# Shaping a nanobody against a Wenyingzhuangia nucleoid-associated protein

The target is the nucleoid-associated protein AXE80_03660 from Wenyingzhuangia, or possibly one domain of it. The site is mostly helical, combining stretches near both ends of the chain with a few loop residues.

Target sequence: MFGDMSKMMSQLQDAKKNVEEAKLRLNDILIESNSGNGLINITITASKQVKKIDVNENLLSDKEALEDYLILALNEAITKADKIQEQEMAIAAKKGMDFGL

The binder is a nanobody (VHH) with this starting sequence: QLQLVETGGGLVKPGGSLRLSCVVSGFTSRVNIDAWVRQAPGKELEWVSDILDVIDVIYYADSVKGRFTISTDNAKNTLYLQMSSLKPEDTAVYYCARIQILSESFGVYWGQGTQVTVSS

Modelled complex:
Amino acid sequence: MFGDMSKMMSQLQDAKKNVEEAKLRLNDILIESNSGNGLINITITASKQVKKIDVNENLLSDKEALEDYLILALNEAITKADKIQEQEMAIAAKKGMDFGL
Amino acid sequence: QLQLVETGGGLVKPGGSLRLSCVVSGFTSRVNIDAWVRQAPGKELEWVSDILDVIDVIYYADSVKGRFTISTDNAKNTLYLQMSSLKPEDTAVYYCARIQILSESFGVYWGQGTQVTVSS
Repeated sequence: MFGDMSKMMSQLQDAKKNVEEAKLRLNDILIESNSGNGLINITITASKQVKKIDVNENLLSDKEALEDYLILALNEAITKADKIQEQEMAIAAKKGMDFGL
Repeated sequence: QLQLVETGGGLVKPGGSLRLSCVVSGFTSRVNIDAWVRQAPGKELEWVSDILDVIDVIYYADSVKGRFTISTDNAKNTLYLQMSSLKPEDTAVYYCARIQILSESFGVYWGQGTQVTVSS
């Protein structure tokens, strides 16, 4: 009865598997951001795991600037991670669904 | 709750045009595949067109290429199918579907369908 539906559901299951695999690979993609002309450098994964925060010693005596630059660099990194996640998951889903019928 | 509602079906003469709309409500997702699927009387479902908006990829069945255009309006959460140069063989119930791809779930959701009849 749903011959085309059955094949479509199989392709959707393959797309799901591809997306789950792509999600795991996000752990291996590194994203860098900075603020204050390099006074703060942050490295996160595309899965949004923070790997490194590098703070220039010049900021250690300026609490307000340190906090402001941290917010800027973190938000930039998170935005980049979101874009990469969406692109990687979309590409993976496409592989499982090259054709509808 | 997720709901998909199709509108725009009707009776049209061969060579005519119709625009189908599908309003999606009840959930948000960043990665979706939106599709139009049709079923002609006594026939199996046919995948007509789909769009994966995040990476700007569109598919059309050979039977509708050059005549049908799929599009989305994300501000209105609406999927469209512009049909032109309609033929009697385009007569079918047209369903919209959303394939929602989330990190924790994967789902296919269907509308109730809208009838398109192409007849003299």

All effects on binding described here, like the structures behind them, come from computational prediction and not from experiment. Residues are numbered sequentially along each chain, without an antibody numbering scheme. Each variant is made from and compared with the template, meaning the best design so far. The first template is the starting design, which cannot be placed reliably on the target.

## Across the binding loops

Problem: What happens when V31K in CDR1 and Y59K in CDR2 add two lysines to the binder?

Solution: The pair is predicted to weaken binding and is dropped. Neither design has a dependable position on the target, so contacts cannot explain the result.

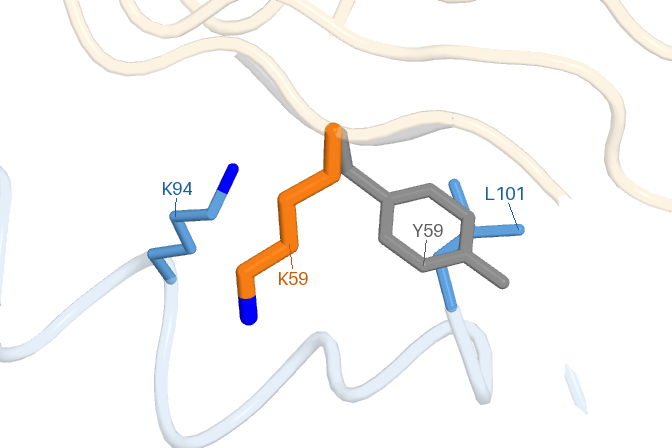
Y59K near target K94 and L101, with the old binder laid onto the new pose; the old side chain is gray, the new one orange and target residues blue. Dashes in these pictures mark polar contacts in a single prediction; the text follows the consensus of the predictions, so the two can differ.

Problem: How does a single lysine in CDR1, N32K, compare with the template?

Solution: Predicted affinity is about the same, and the template stays. The new lysine finds no consistent partner on the target.

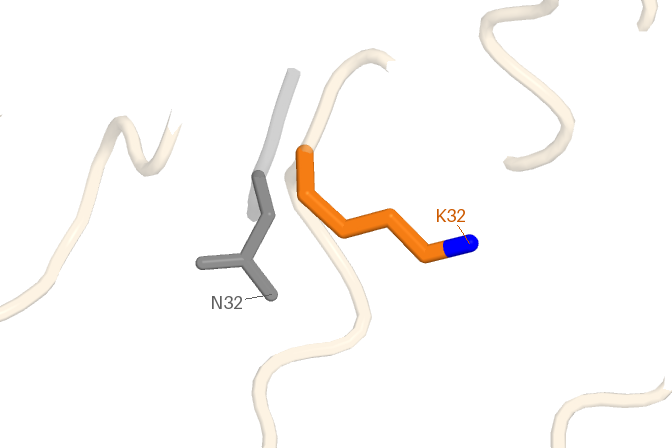
N32K, with no target residue close enough to draw.

Problem: R30S removes a positive charge from CDR1. What follows?

Solution: This variant is expected to bind much like the template and is not kept. Its placement remains uncertain, leaving no contacts to interpret.

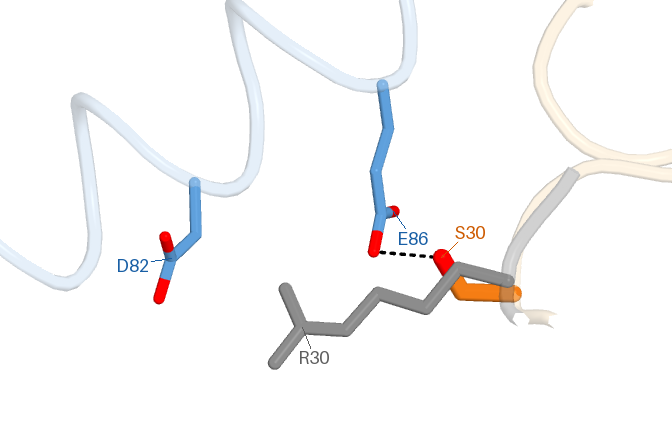
R30S with target D82 and E86.

Problem: What about Y59R in CDR2 together with S103G in CDR3?

Solution: Predicted binding hardly moves, so the starting design remains the template. With the added charge and the more flexible glycine, the binder still has no reliable placement.

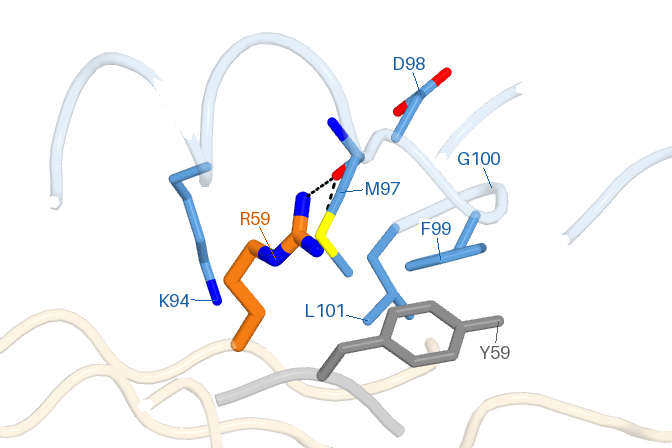
Y59R with target K94 and the stretch from M97 to L101.

Problem: S103W puts a large aromatic side chain in CDR3. How does the design fare?

Solution: S103W is predicted to boost binding greatly, and this variant becomes the template. Where the serine design had no settled position, W103 lies against target K23, L26, S47 and Q85 and makes a backbone hydrogen bond to K23. Its broad ring probably anchors the loop by covering the leucine and the nonpolar parts of the neighboring side chains.

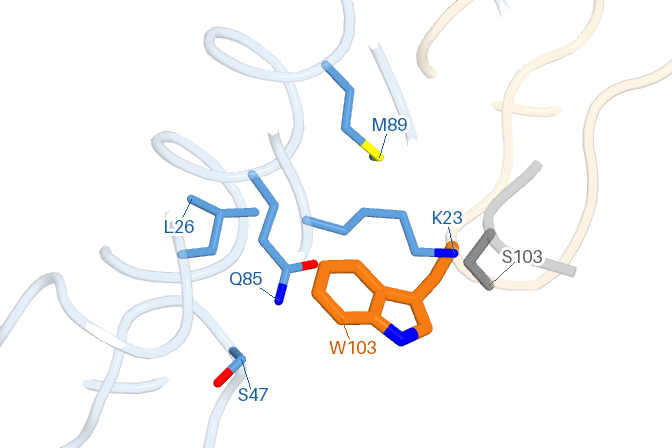
S103W with target K23, L26, S47, Q85 and M89.

## The CDR2 surface and its neighboring loops

Problem: With W103 in place, what do D50G and Y59H do in CDR2?

Solution: Together they leave predicted affinity about level and are not carried forward. Binder D50 loses its salt bridge to target K94. Binder Y59 hydrogen-bonds to the backbone of target F99 and rests on F99 and G100, whereas H59 rests on target L101. New contacts may compensate: binder W47 reaches target Q11 and L12, and binder I55 meets target K94.

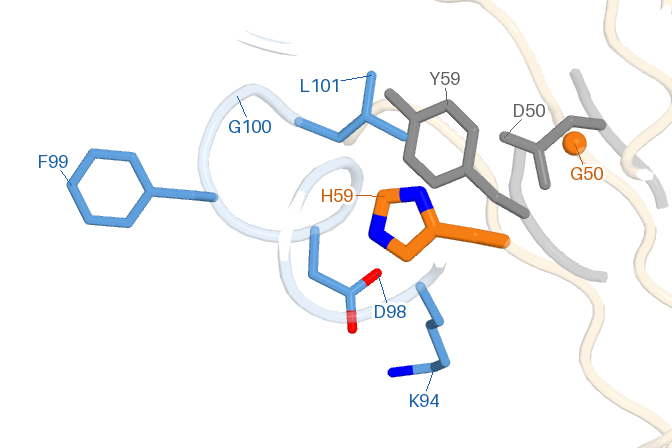
Y59H and D50G with target K94, D98, F99, G100 and L101.

Problem: L102S trades a CDR3 leucine for a small polar residue. What is the effect?

Solution: Predicted affinity increases, and L102S joins the template. The leucine has no lasting contact, and the serine only grazes target K23 and M89, so contacts explain little. A small side chain may simply suit the loop beside W103.

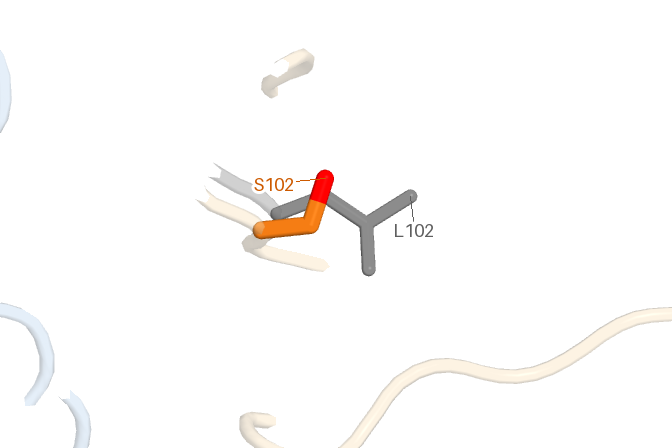
L102S, with no target residue near enough to show.

Problem: How does Y59K behave by itself on this template?

Solution: The variant is predicted to bind worse, so the binder keeps Y59. Tyrosine and lysine both make only glancing contact with target K94 here, which leaves the decline unexplained.

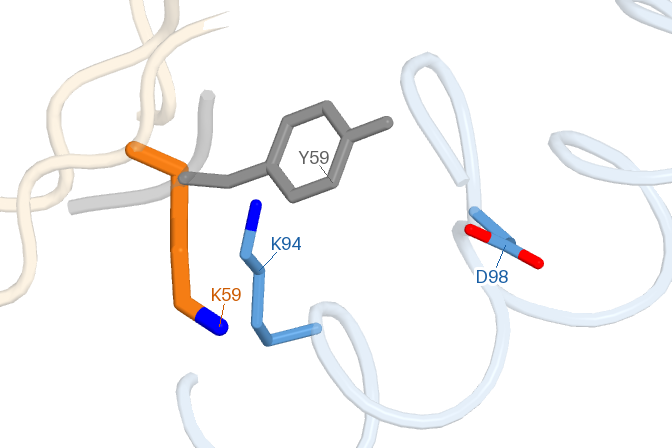
Y59K with target K94 and D98.

Problem: And what does V31K do alone in CDR1?

Solution: It is predicted to diminish binding and is set aside. Valine sits against target E86 and A90, while lysine keeps only E86. Binder R30 also loses its salt bridge to target E86, and binder V54 leaves target A90, although binder I33, W47 and L52 gain contacts. A compact nonpolar residue seems to fit this helix surface better, even with an acidic partner nearby.

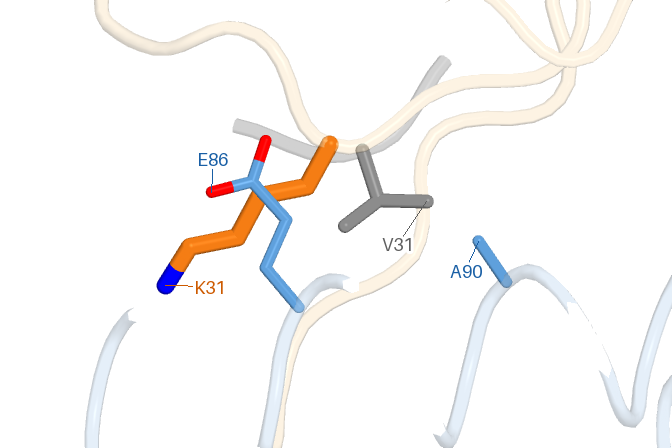
V31K with target E86 and A90.

## CDR3 beside target K23

Problem: Now that the binder has serine at 102, what does W103S do?

Solution: Predicted affinity decreases sharply, and W103 stays. S103 retains the backbone hydrogen bond to target K23, and binder S102 adds another, but the packing against target K23, L26, S47 and Q85 disappears. This suggests that the tryptophan's value lies mainly in its ring.

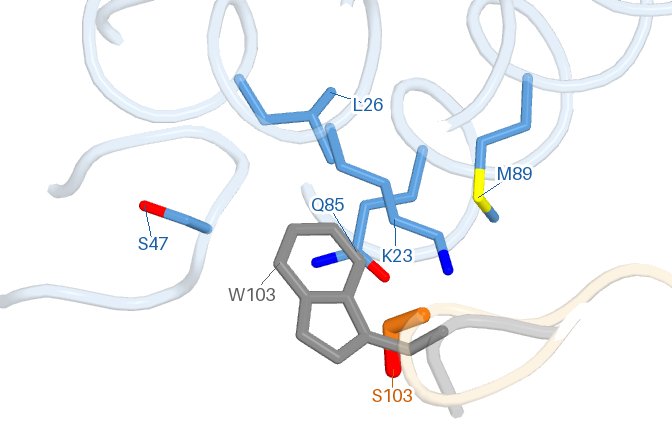
W103S with target K23, L26, S47, Q85 and M89.

Problem: What results from combining W103P with V57S in CDR2?

Solution: This variant is expected to be a weaker binder and is dropped. Proline keeps the backbone hydrogen bond to target K23 but leans on target M89 in place of the patch that tryptophan covers. Binder position 57 loosens its contact with target K94, while binder D50 gains one with target F99. This comparison cannot separate the two substitutions.

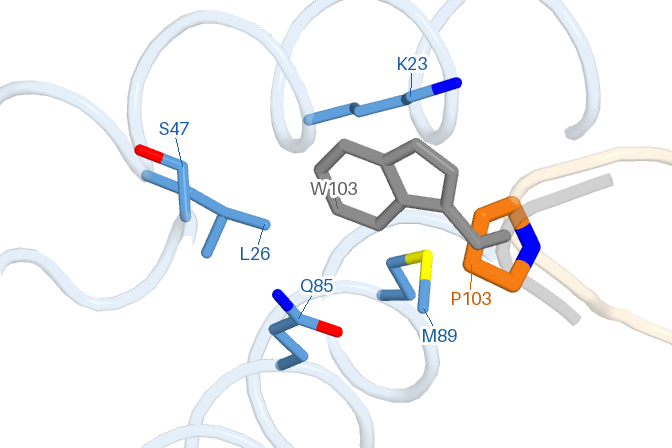
W103P with target K23, L26, S47, Q85 and M89.

## Charged positions in CDR1 and CDR2

Problem: R30N replaces the CDR1 arginine with a neutral amide. How does binding respond?

Solution: Predicted binding is essentially unchanged, and the template stays. The arginine's salt bridge to target E86 gives way to a hydrogen bond, and both side chains lie against that glutamate. A neutral polar contact appears to be enough here.

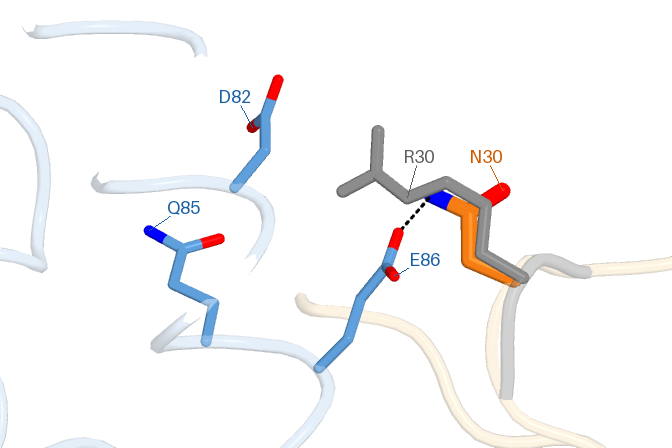
R30N with target D82, Q85 and E86.

Problem: What does reversing a CDR2 charge with D53K do?

Solution: The variant is predicted to bind about as well as the template and is not adopted. Neither side chain engages the target consistently, which probably explains why the charge matters so little.

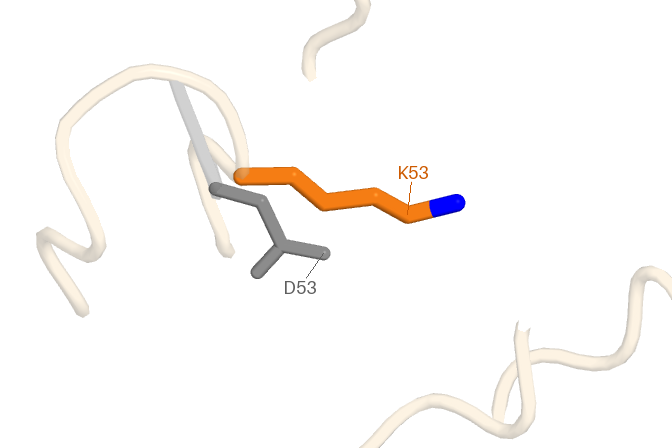
D53K, with no target residue within drawing range.

## Packing along the target helices

Problem: L52T shrinks a CDR2 side chain while F106W enlarges one in CDR3. What is the net effect?

Solution: The pair is predicted to strengthen binding, and both enter the template. W106 covers target A15, K16 and V19, just as phenylalanine does. T52 only brushes target A90 and K94, where leucine sits closely, and binder V54 loses contact with A90. The larger ring may cover its patch better, or threonine may relieve crowding, but neither substitution is tested alone.

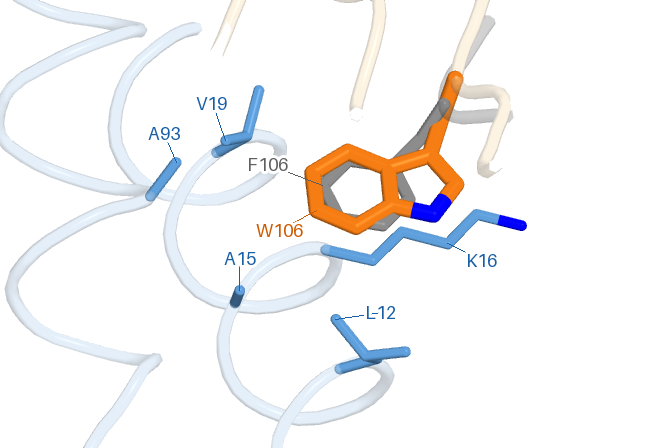
F106W with target L12, A15, K16, V19 and A93.

Problem: I101Y introduces an aromatic ring at another CDR3 position. How does it compare?

Solution: It is expected to be a much weaker binder, so I101 remains. Isoleucine bridges target V19 and M89, which lie on separate helical stretches. Tyrosine gives up V19 and lies on target M89 and A93. Binder R30 loses its packing against target E86, while binder I33 and V57 gain contacts. The ring is probably the wrong shape for the space between the helices.

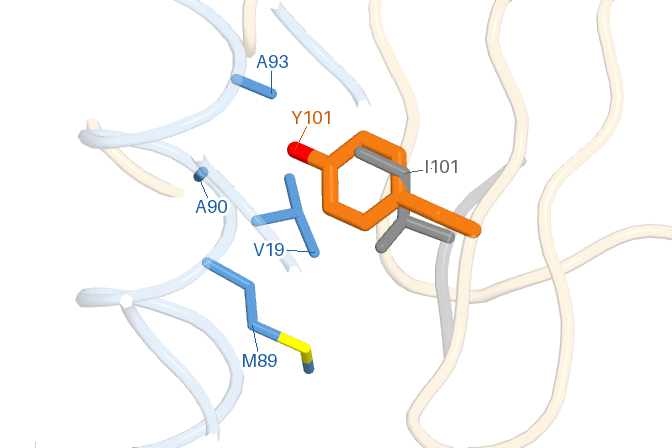
I101Y with target V19, M89, A90 and A93.

Problem: What happens with T52I in CDR2 and S102R in CDR3?

Solution: Predicted affinity decreases steeply, and neither is kept. I52 presses more closely on target K94, but binder I33 loses its contact there. R102 has no stable partner, giving up serine's light touch on target K23 and M89. The result fits a preference for small residues at these positions, though either substitution could be responsible.

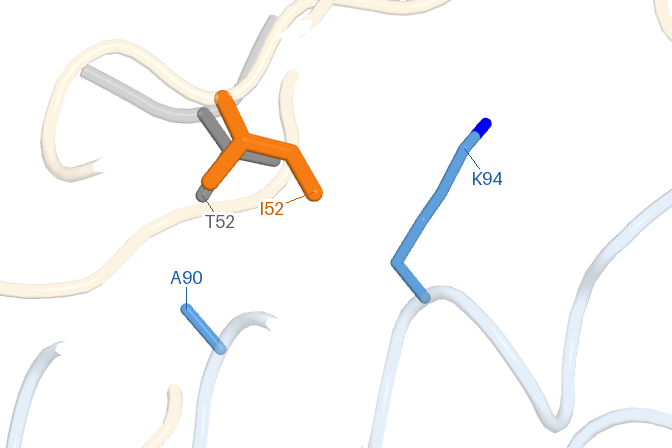
T52I with target A90 and K94.

## Around target Q85 and E86

Problem: What does W103P do alone on the current template?

Solution: It is predicted to bind far worse, and the tryptophan is retained. Proline only skims target K23, losing the backbone hydrogen bond and the packing across target K23, L26, S47 and Q85. Binder I101 gains contact with target A93, apparently too little to replace the broad ring.

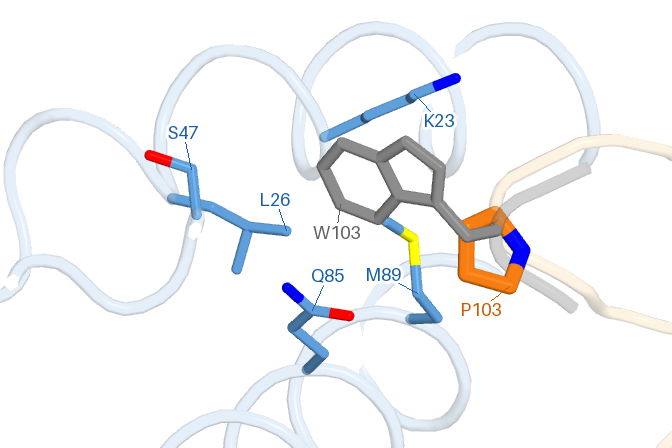
W103P with target K23, L26, S47, Q85 and M89.

Problem: How does R30S fare in this background?

Solution: Predicted affinity holds roughly steady, and the template is unchanged. Arginine forms salt bridges with target D82 and E86 but also lies near the positive target K48. Serine simply rests against E86, so the lost attraction and the relieved repulsion may offset each other.

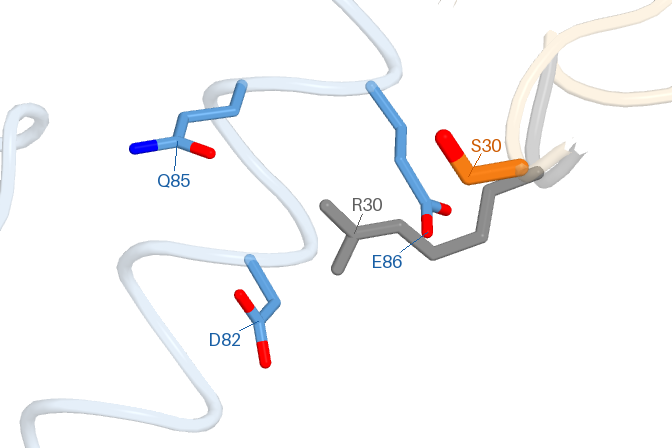
R30S with target D82, Q85 and E86.

## The whole interface

The best design in the series carries L52T, L102S, S103W and F106W. It is predicted to bind far better than the starting design, and its modelled interface is moderately confident.

Final sequence: QLQLVETGGGLVKPGGSLRLSCVVSGFTSRVNIDAWVRQAPGKELEWVSDITDVIDVIYYADSVKGRFTISTDNAKNTLYLQMSSLKPEDTAVYYCARIQISWESWGVYWGQGTQVTVSS

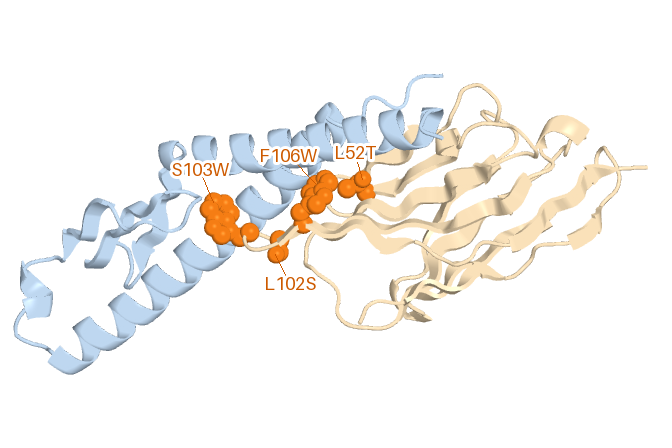
The final complex, with the target pale blue, the binder pale orange and side chains that differ from the start as orange spheres.

Above all, the predictions favor tryptophan at binder position 103, covering target K23, L26, S47 and Q85. They also favor a branched nonpolar isoleucine at 101, between target V19 and M89, and a compact valine at 31, against target E86 and A90. A small serine is preferred at 102, and T52 with W106 is supported as a pair.

The binder's framework adds a nonpolar surface that these variants do not test, with V37, L45, W47 and W110 gathered around target M8. Salt bridges seem less decisive: binder position 30 accepts asparagine or serine, and D50G is tolerated alongside Y59H.

The predictions argue against serine or proline at binder position 103, tyrosine at 101, lysine at 31 or 59, and I52 combined with R102. Despite the target's many charges, they favor close, well-shaped packing over added charge.